# Nanobody design against an AlpA family transcriptional regulator

The target was an AlpA family transcriptional regulator from the Rhizobium/Agrobacterium group.

Target sequence: MHKFDNPNALLTLEEVAEYVGCARSTVYRLVAEGELPRFFKIGKINFMRVATLRTFIEKREQSALAA

Starting nanobody (numbered sequentially, not by an antibody scheme): QVQLVESGGGLVQAGDSLRLSCAASGRTSFVLFDGWFRQALGKEREFVAVIMQVSGRTYYTDSVKGRFTISRDNAKNTVYLQMNSLKPEDTAVYYCARNTSLGNVTVGRPSDYDYWGQGTQVTVSS

Backbone model:
């Protein structure tokens, strides 16, 4: 099973950047602008749950179809 | 910046198949969806098909449903349009397009696509 198929898997910043296909700095900018979900910390490391990221993006995809 | 390059167009007979490719190159940005449009001589550019980046859902204009299939190979950064059972009315220049915006966008609206290929001619003779 690929990590991105597991809704409970945790993504680091680098993994989020890989998933959406952009630079790490772009991920931070999109989060700051509300265009991606916020990270949470475990210790010193920022994480985002796969389910959170997928749901957030899928809402944007659905909006593009409905309009 | 992203560059999109279509290939695979040509002259075929009604009933034939063609596979169009859209290779993306350059610095990548966020992708929400990729689509195919076509423009017949003297007509406006019309939506053909779209594939969503995350969900993988596909959507087609009614006239191509069941005959055309859009797909993606993320490893090659390439989007395909498999066109089966071609008809003379499918004759057009086919364009691939990419949306990189999370804003209020619509799949069927050409102005909502940030990047466009140069187009590839498909001609279907009877």
């Amino acid at each position: 099973m690929h990590k991105f198929d597991n809704p409970n898997a945790l993504l680091t910043l680098e993994e989020v950047a890989e998933y959406v296909g952009c630079a790490r700095s772009t991920v931070y900018r999109l989060v700051a602008e509300g265009e991606l979900p916020r990270f949470f910390k475990i210790g010193k490391i920022n994480f985002m749950r796969v389910a959170t990221l997928r749901t957030f993006i899928e809402k944007r995809e659905q909006s593009a179809l409905a309009a | 910046q992203v560059q999109l390059v279509e290939s695979g167009g040509g002259l075929v007979q009604a009933g034939d198949s063609l596979r169009l490719s859209c290779a993306a190159s350059g610095r990548t940005s966020f992708v929400l969806f990729d689509g195919w449009f076509r423009q017949a001589l003297g007509k406006e550019r019309e939506f053909v098909a779209v594939i969503m980046q995350v969900s993988g859902r596909t959507y087609y204009t009614d006239s191509v449903k069941g005959r055309f299939t859009i797909s993606r190979d993320n490893a090659k950064n390439t989007v395909y349009l498999q066109m089966n059972s071609l008809k003379p009315e499918d004759t057009a220049v086919y364009y691939c397009a990419r949306n990189t915006s999370l804003g209020n966008v619509t799949v069927g609206r050409p102005s909502d696509y940030d990047y466009w290929g140069q187009g590839t001619q498909v001609t279907v003779s009877s």

All structures and binding outcomes here are computed predictions, not measurements.

## 1. Gly108Arg

Gly108 lay in CDR3 of the starting binder, which had no reliable docking position to read contacts from. The predicted outcome of Gly108Arg was a gain of affinity, and this candidate became the parent sequence. Arg108 only grazed the target's last residue, Ala67, too little contact to explain the gain.

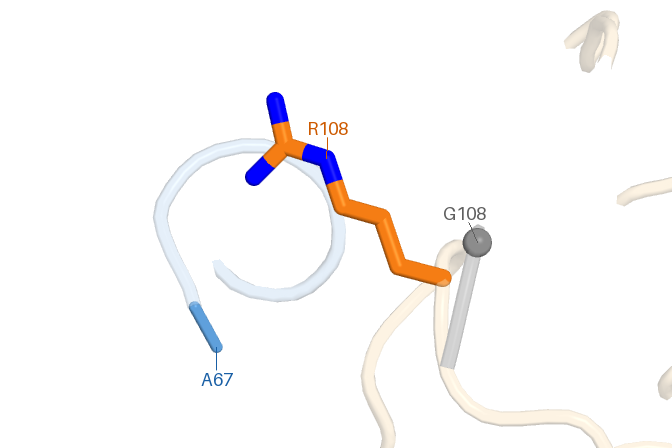
Gly108Arg near target Ala67, with the old side chain gray, the new one orange and target residues blue. Each close-up shows one of several predicted models, with close polar atoms joined by dashes; the text goes by what most predictions agree on, which may be fewer bonds.

## 2. Thr28Met/Gln53His/Val54Thr

Thr28 in CDR1 had no lasting target contact. In CDR2, Gln53 and Val54 hydrogen-bonded through their backbones to target Glu61, and Val54 rested against target Ile57 and Glu58.

With these mutations, the binder's modelled hold tightened, and all were carried forward. Met28 still made no consistent contact. His53 and Thr54 preserved the old interactions, and the Thr54 backbone added a bond to target Arg54. That bond may have helped, but no mutation was tested alone.

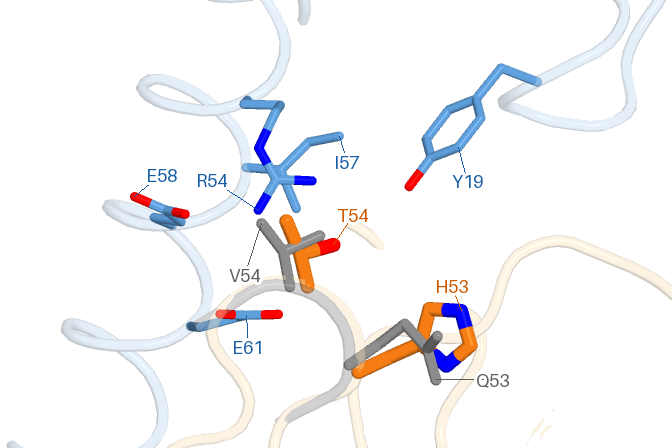
Val54Thr and Gln53His with target Arg54, Ile57, Glu58 and Glu61.

## 3. Arg57Ile/Thr106Ser

Arg57 in CDR2 hydrogen-bonded to target Gln62. Thr106 in CDR3 bonded to the backbone of target Ala64 and Ala67 and leaned on Ala67.

This candidate was predicted to engage the target more strongly and became the parent sequence. The binder's Ile57 merely brushed target Gln62 and Leu65, while Ser106 retained the Ala67 interactions but not the Ala64 bond. Since hydrogen bonds were lost, the contacts did not account for the improvement.

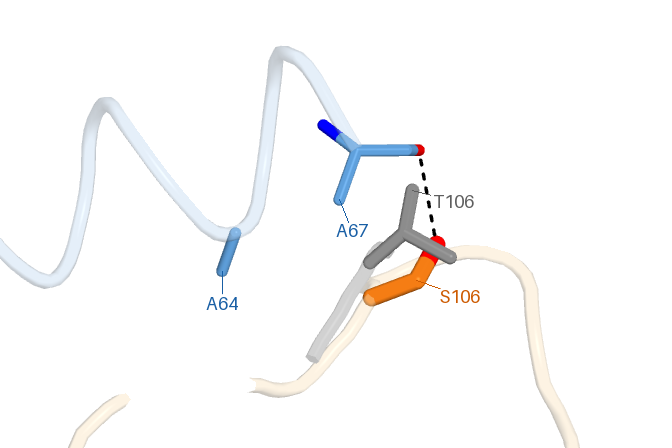
Thr106Ser with target Ala64 and Ala67.

## 4. Leu102Gln

Leu102 in CDR3 sat against target Leu36, its backbone bonded to target Arg60. For Leu102Gln, computed affinity rose, and the mutation was kept.

Gln102 lay against target Leu30 and Glu35 and hydrogen-bonded to Arg60. A polar amide probably suited this partly charged patch better than leucine. Contacts also shifted elsewhere: binder Phe30 traded target Tyr19 for Leu30, binder Leu32 settled against Arg60, and binder Thr54 left Glu58.

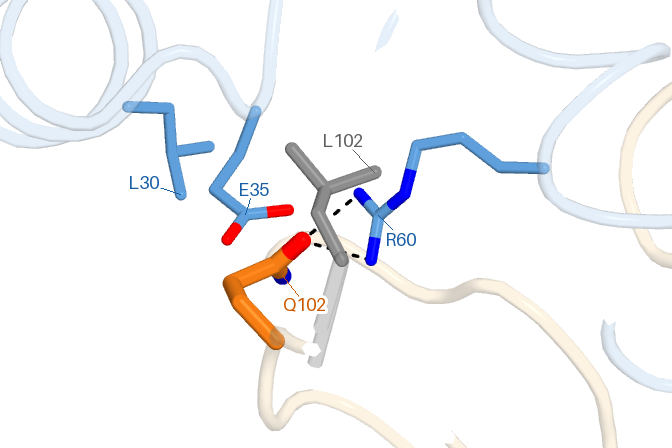
Leu102Gln with target Leu30, Glu35 and Arg60, the old binder laid onto the new pose.

## 5. Ser29Asn/Ser101Phe/Ser106Gly

Ser29 in CDR1 skimmed target Val20, Gly21 and Cys22, and Ser101 in CDR3 skimmed Arg60. Ser106 rested on target Ala67 and bonded to its backbone.

Together, these mutations impaired predicted binding and were dropped. Asn29 just reached Gly21, and Gly106, lacking a hydroxyl, lost the Ala67 bond. Phe101 covered target Leu30 and Leu36, but binder Phe30 lost Leu30, suggesting that the rings competed for one patch. Binder Phe33 and Ser55 also lost packing, and no single cause was isolated.

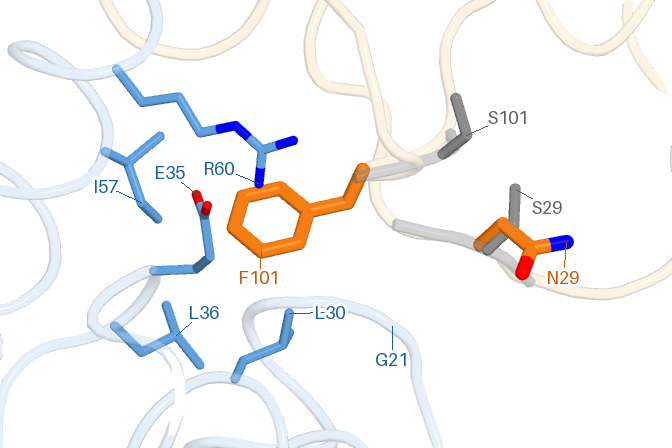
Ser101Phe and Ser29Asn with target Gly21, Leu30, Leu36 and Arg60, the old binder laid onto the new pose.

## 6. Leu32Ser/Phe33Trp/Ser106Gly

In CDR1, Leu32 lay along target Arg60 and Glu61, and Phe33 against Ala64. Ser106 held target Ala67.

The predicted outcome was a large loss of affinity, so the parent sequence stayed. Trp33 reached both Glu61 and Ala64, but Ser32 hardly met Glu61 and Gly106 again lost the Ala67 bond. Binder Phe30, Ser55 and Tyr59 lost packing too. Serine was probably too short to cover the hydrocarbon stems of Arg60 and Glu61, though any of the mutations could have contributed.

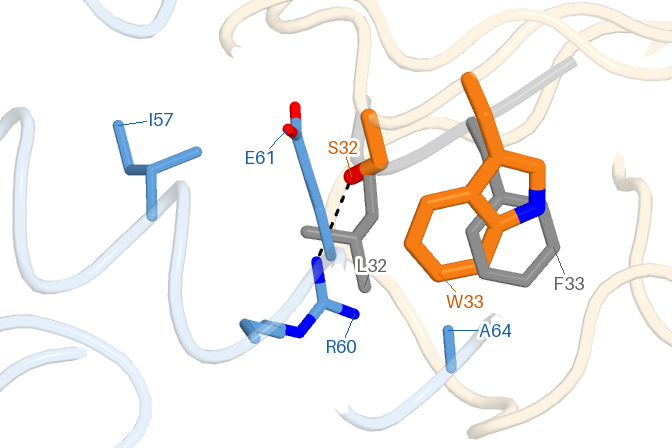
Leu32Ser and Phe33Trp with target Arg60, Glu61 and Ala64.

## 7. Ser29His/Ser111Gly

Ser29 lightly touched target Val20 through Cys22, while Ser111 in CDR3 had no persistent contact. With Ser29His/Ser111Gly, the modelled hold was about the same, and the parent sequence was retained.

His29 formed a backbone-to-backbone hydrogen bond with target Gly21, and Gly111 remained uninvolved. A bond at this exposed edge may have been worth little more than the bonds to water it replaced.

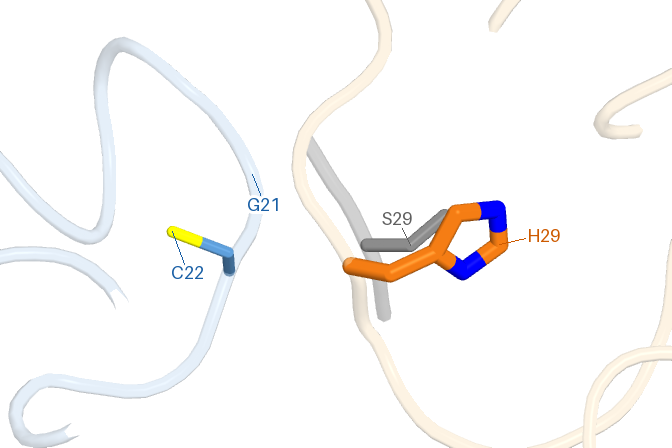
Ser29His with target Gly21 and Cys22.

## 8. Ser55Leu

Ser55 in CDR2 nestled against target Glu58 and hydrogen-bonded to Glu61 through both backbone and side chain. The Ser55Leu candidate was predicted to engage the target far less strongly than the parent sequence and was set aside.

Leu55 contacted Glu58, Glu61 and Gln62 but kept only the backbone bond. Binder Thr54 gained a bond to Glu61, apparently without compensating. The likely cost was replacing a small hydroxyl with a bulky, nonpolar group among carboxylates.

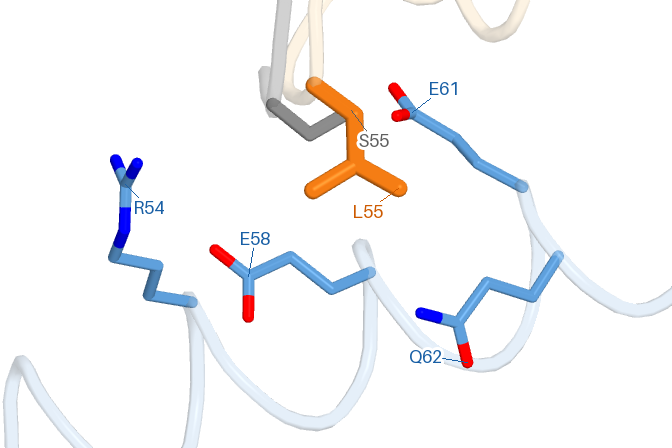
Ser55Leu with target Glu58, Glu61 and Gln62.

## 9. Val50Leu/Gly103Ala/Ser106Ile

Val50 in CDR2 grazed target Leu65. In CDR3, the Gly103 backbone bonded to target Glu35, and Ser106 bonded to Ala67.

Computed affinity fell sharply, and the mutations were discarded. The candidate had no dependable pose, so new contacts could not be assigned. Isoleucine could not supply serine's hydroxyl, and alanine might have restricted the loop shape that glycine allowed, but neither explanation was tested separately.

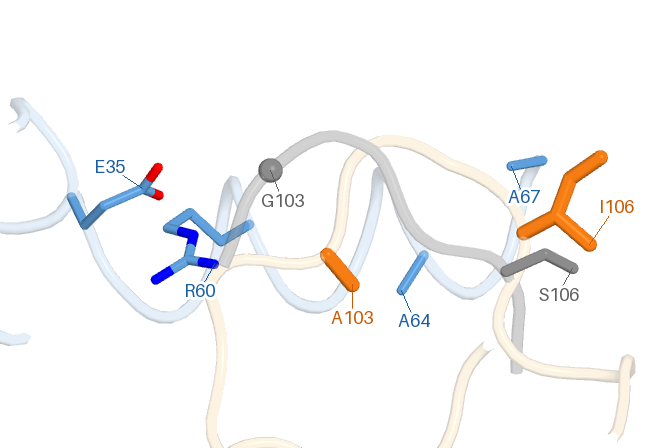
Ser106Ile and Gly103Ala with target Glu35, Ala64 and Ala67, the variant laid onto the earlier design's pose.

## 10. Ser55Arg

Ser55 sat against target Glu58, with its hydroxyl and backbone bonded to Glu61. When introduced into the binder, Ser55Arg severely impaired predicted binding, and it was not kept.

No trustworthy pose emerged, even though arginine's charge complements glutamate. Taken with Ser55Leu, this suggested that the site needed a short hydrogen-bonding side chain and that favorable charge could not make up for excess bulk.

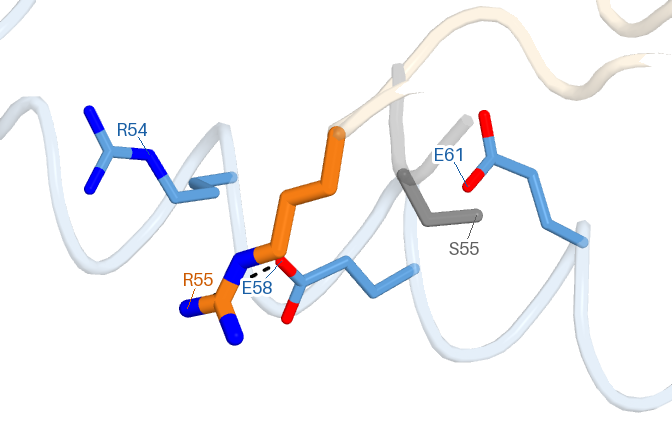
Ser55Arg with target Arg54, Glu58 and Glu61.

## 11. Met52Asn/Gln102Met

Met52 in CDR2 lay across target Glu61 and Leu65. Gln102 contacted target Leu30 and Glu35 and bonded to Arg60.

The prediction was a major loss of affinity, leaving the parent sequence in place. The model could not place this candidate reliably. Asparagine may have been too short and polar to cover Leu65, while methionine, like the original Leu102, lacked glutamine's amide. Their separate effects remained unknown.

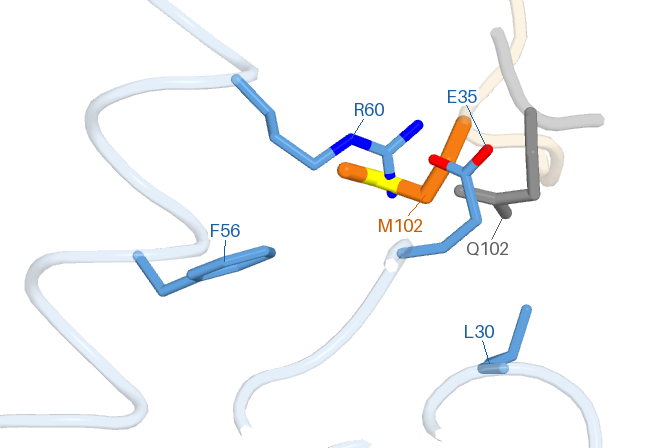
Gln102Met with target Leu30, Glu35 and Arg60, the variant laid onto the earlier design's pose.

## 12. Met28Thr

By now Met28 in CDR1 made glancing contact with target Gly21 and Cys22. With the original threonine restored, the predicted hold was essentially unchanged, and the parent sequence kept methionine.

Thr28 brushed the same residues and target Ala23, while binder Ser55 lost its packing against Glu58. Position 28 appeared peripheral, suggesting that candidate 2 owed its gain to the CDR2 mutations.

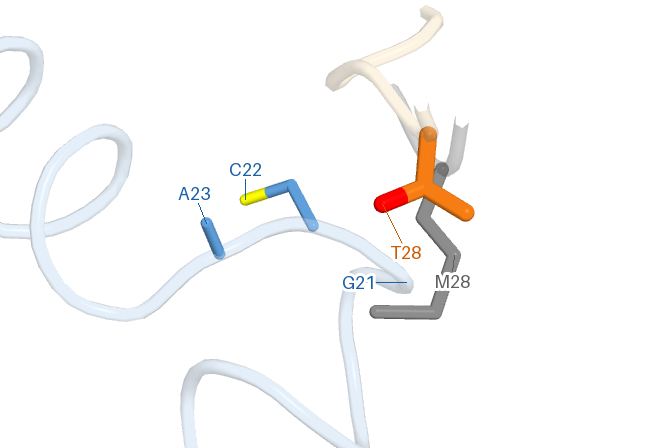
Met28Thr with target Gly21, Cys22 and Ala23.

## 13. Val107Leu

Val107 in CDR3 fitted against target Ala64 and Leu65 and shared a backbone-to-backbone hydrogen bond with Ala64. The Val107Leu candidate engaged the target much less strongly in the prediction and was not carried forward.

It yielded no credible pose, although leucine adds only one carbon. Valine's compact, beta-branched shape probably let the backbones approach closely, whereas leucine may have pushed them apart.

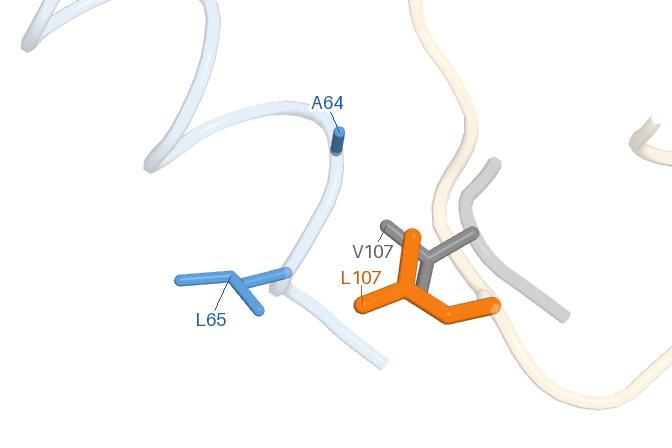
Val107Leu with target Ala64 and Leu65.

## 14. Phe30Tyr/Thr54Ile/Val105Thr

Phe30 in CDR1 pressed against target Val20, Leu30 and Ile57. Thr54 contacted target Arg54 and Ile57, its backbone bonded to Glu61. Val105 in CDR3 skimmed target Ser63, Ala64 and Ala67.

Expected affinity dropped steeply, and the parent sequence stood. With no settled pose, the cause was uncertain. Tyrosine may have forced a hydroxyl into a hydrophobic patch, but the bulkier Ile54 or more polar Thr105 could also have mattered.

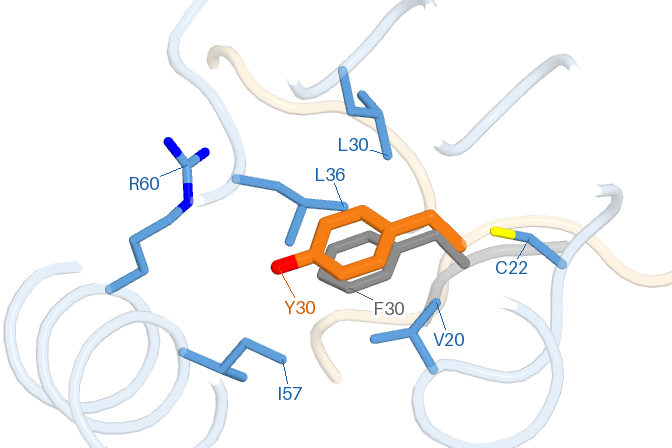
Phe30Tyr with target Val20, Leu30, Leu36 and Ile57.

## 15. Val31Thr

Val31 in CDR1 made only faint contact with target Val20. Val31Thr had no appreciable effect on predicted binding and was not adopted.

Thr31 had no stable target contact. Nearby, binder Phe30 gained target Leu36, and binder Leu32 lost Glu61. A similarly shaped polar residue was probably tolerated because this position contributed little to the interface.

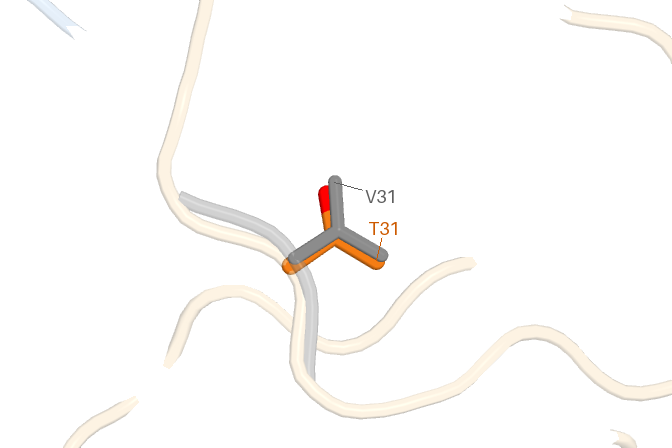
Close-up of Val31Thr, with no target residue near enough to be drawn.

## 16. Met28Tyr/Leu32Asp/Val105Phe

Met28 grazed target Gly21 and Cys22, Leu32 lay along target Arg60 and Glu61, and Val105 brushed target Ser63, Ala64 and Ala67.

The predicted outcome was a large loss of affinity, and the mutations were dropped. No reliable pose was found. Aspartate, like serine earlier, would have removed hydrophobic cover at position 32, and it might also have repelled Glu61. Crowding by either new aromatic ring could not be excluded.

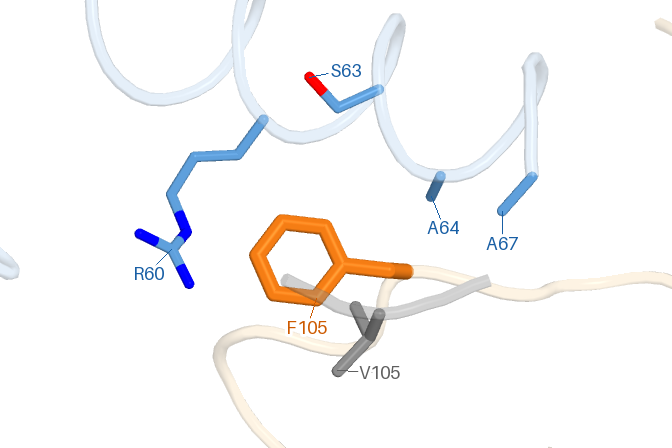
Val105Phe with target Arg60, Ser63, Ala64 and Ala67.

## What the predictions favored

The best design was candidate 4, carrying Thr28Met/Gln53His/Val54Thr/Arg57Ile/Leu102Gln/Thr106Ser/Gly108Arg. It was predicted to bind far better than the starting nanobody, with moderate confidence in its interface.

Final sequence: QVQLVESGGGLVQAGDSLRLSCAASGRMSFVLFDGWFRQALGKEREFVAVIMHTSGITYYTDSVKGRFTISRDNAKNTVYLQMNSLKPEDTAVYYCARNTSQGNVSVRRPSDYDYWGQGTQVTVSS

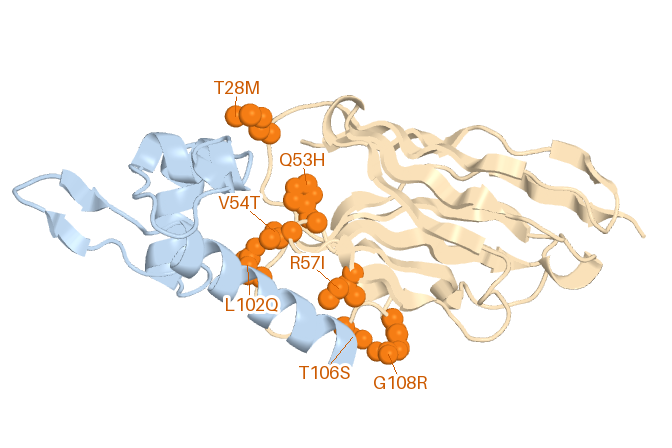
The final complex, with the target pale blue, the binder pale orange and side chains that differ from the start as orange spheres.

The modelled interface centered on the target's last helix and terminal Ala67. The predictions favored hydrophobic binder side chains on its nonpolar surfaces: Phe30 where target Ile57 met Val20 and Leu30, Leu32 along Arg60 and Glu61, Phe33 on Ala64, Met52 and Tyr59 on Leu65, and compact Val107 against Ala64 and Leu65.

Polar sites favored well-fitted hydrogen-bonding groups. Target Glu61 was held by the backbone of binder residues 53 to 55 and the small Ser55 hydroxyl. Binder Gln102 bonded to Arg60 and Gly103 to Glu35, while Ser106 and Arg108 bonded to the target's terminal backbone. Binder positions 28, 29, 31 and 111 tolerated some substitutions without benefit.

The clearest changes to avoid, each predicted to be damaging alone, were leucine or arginine at binder position 55 and leucine at 107. Evidence from combined mutations also argued, less firmly, against short polar residues at 32 or 52, tyrosine at 30, and removing the hydrogen-bonding side chain at 102 or 106.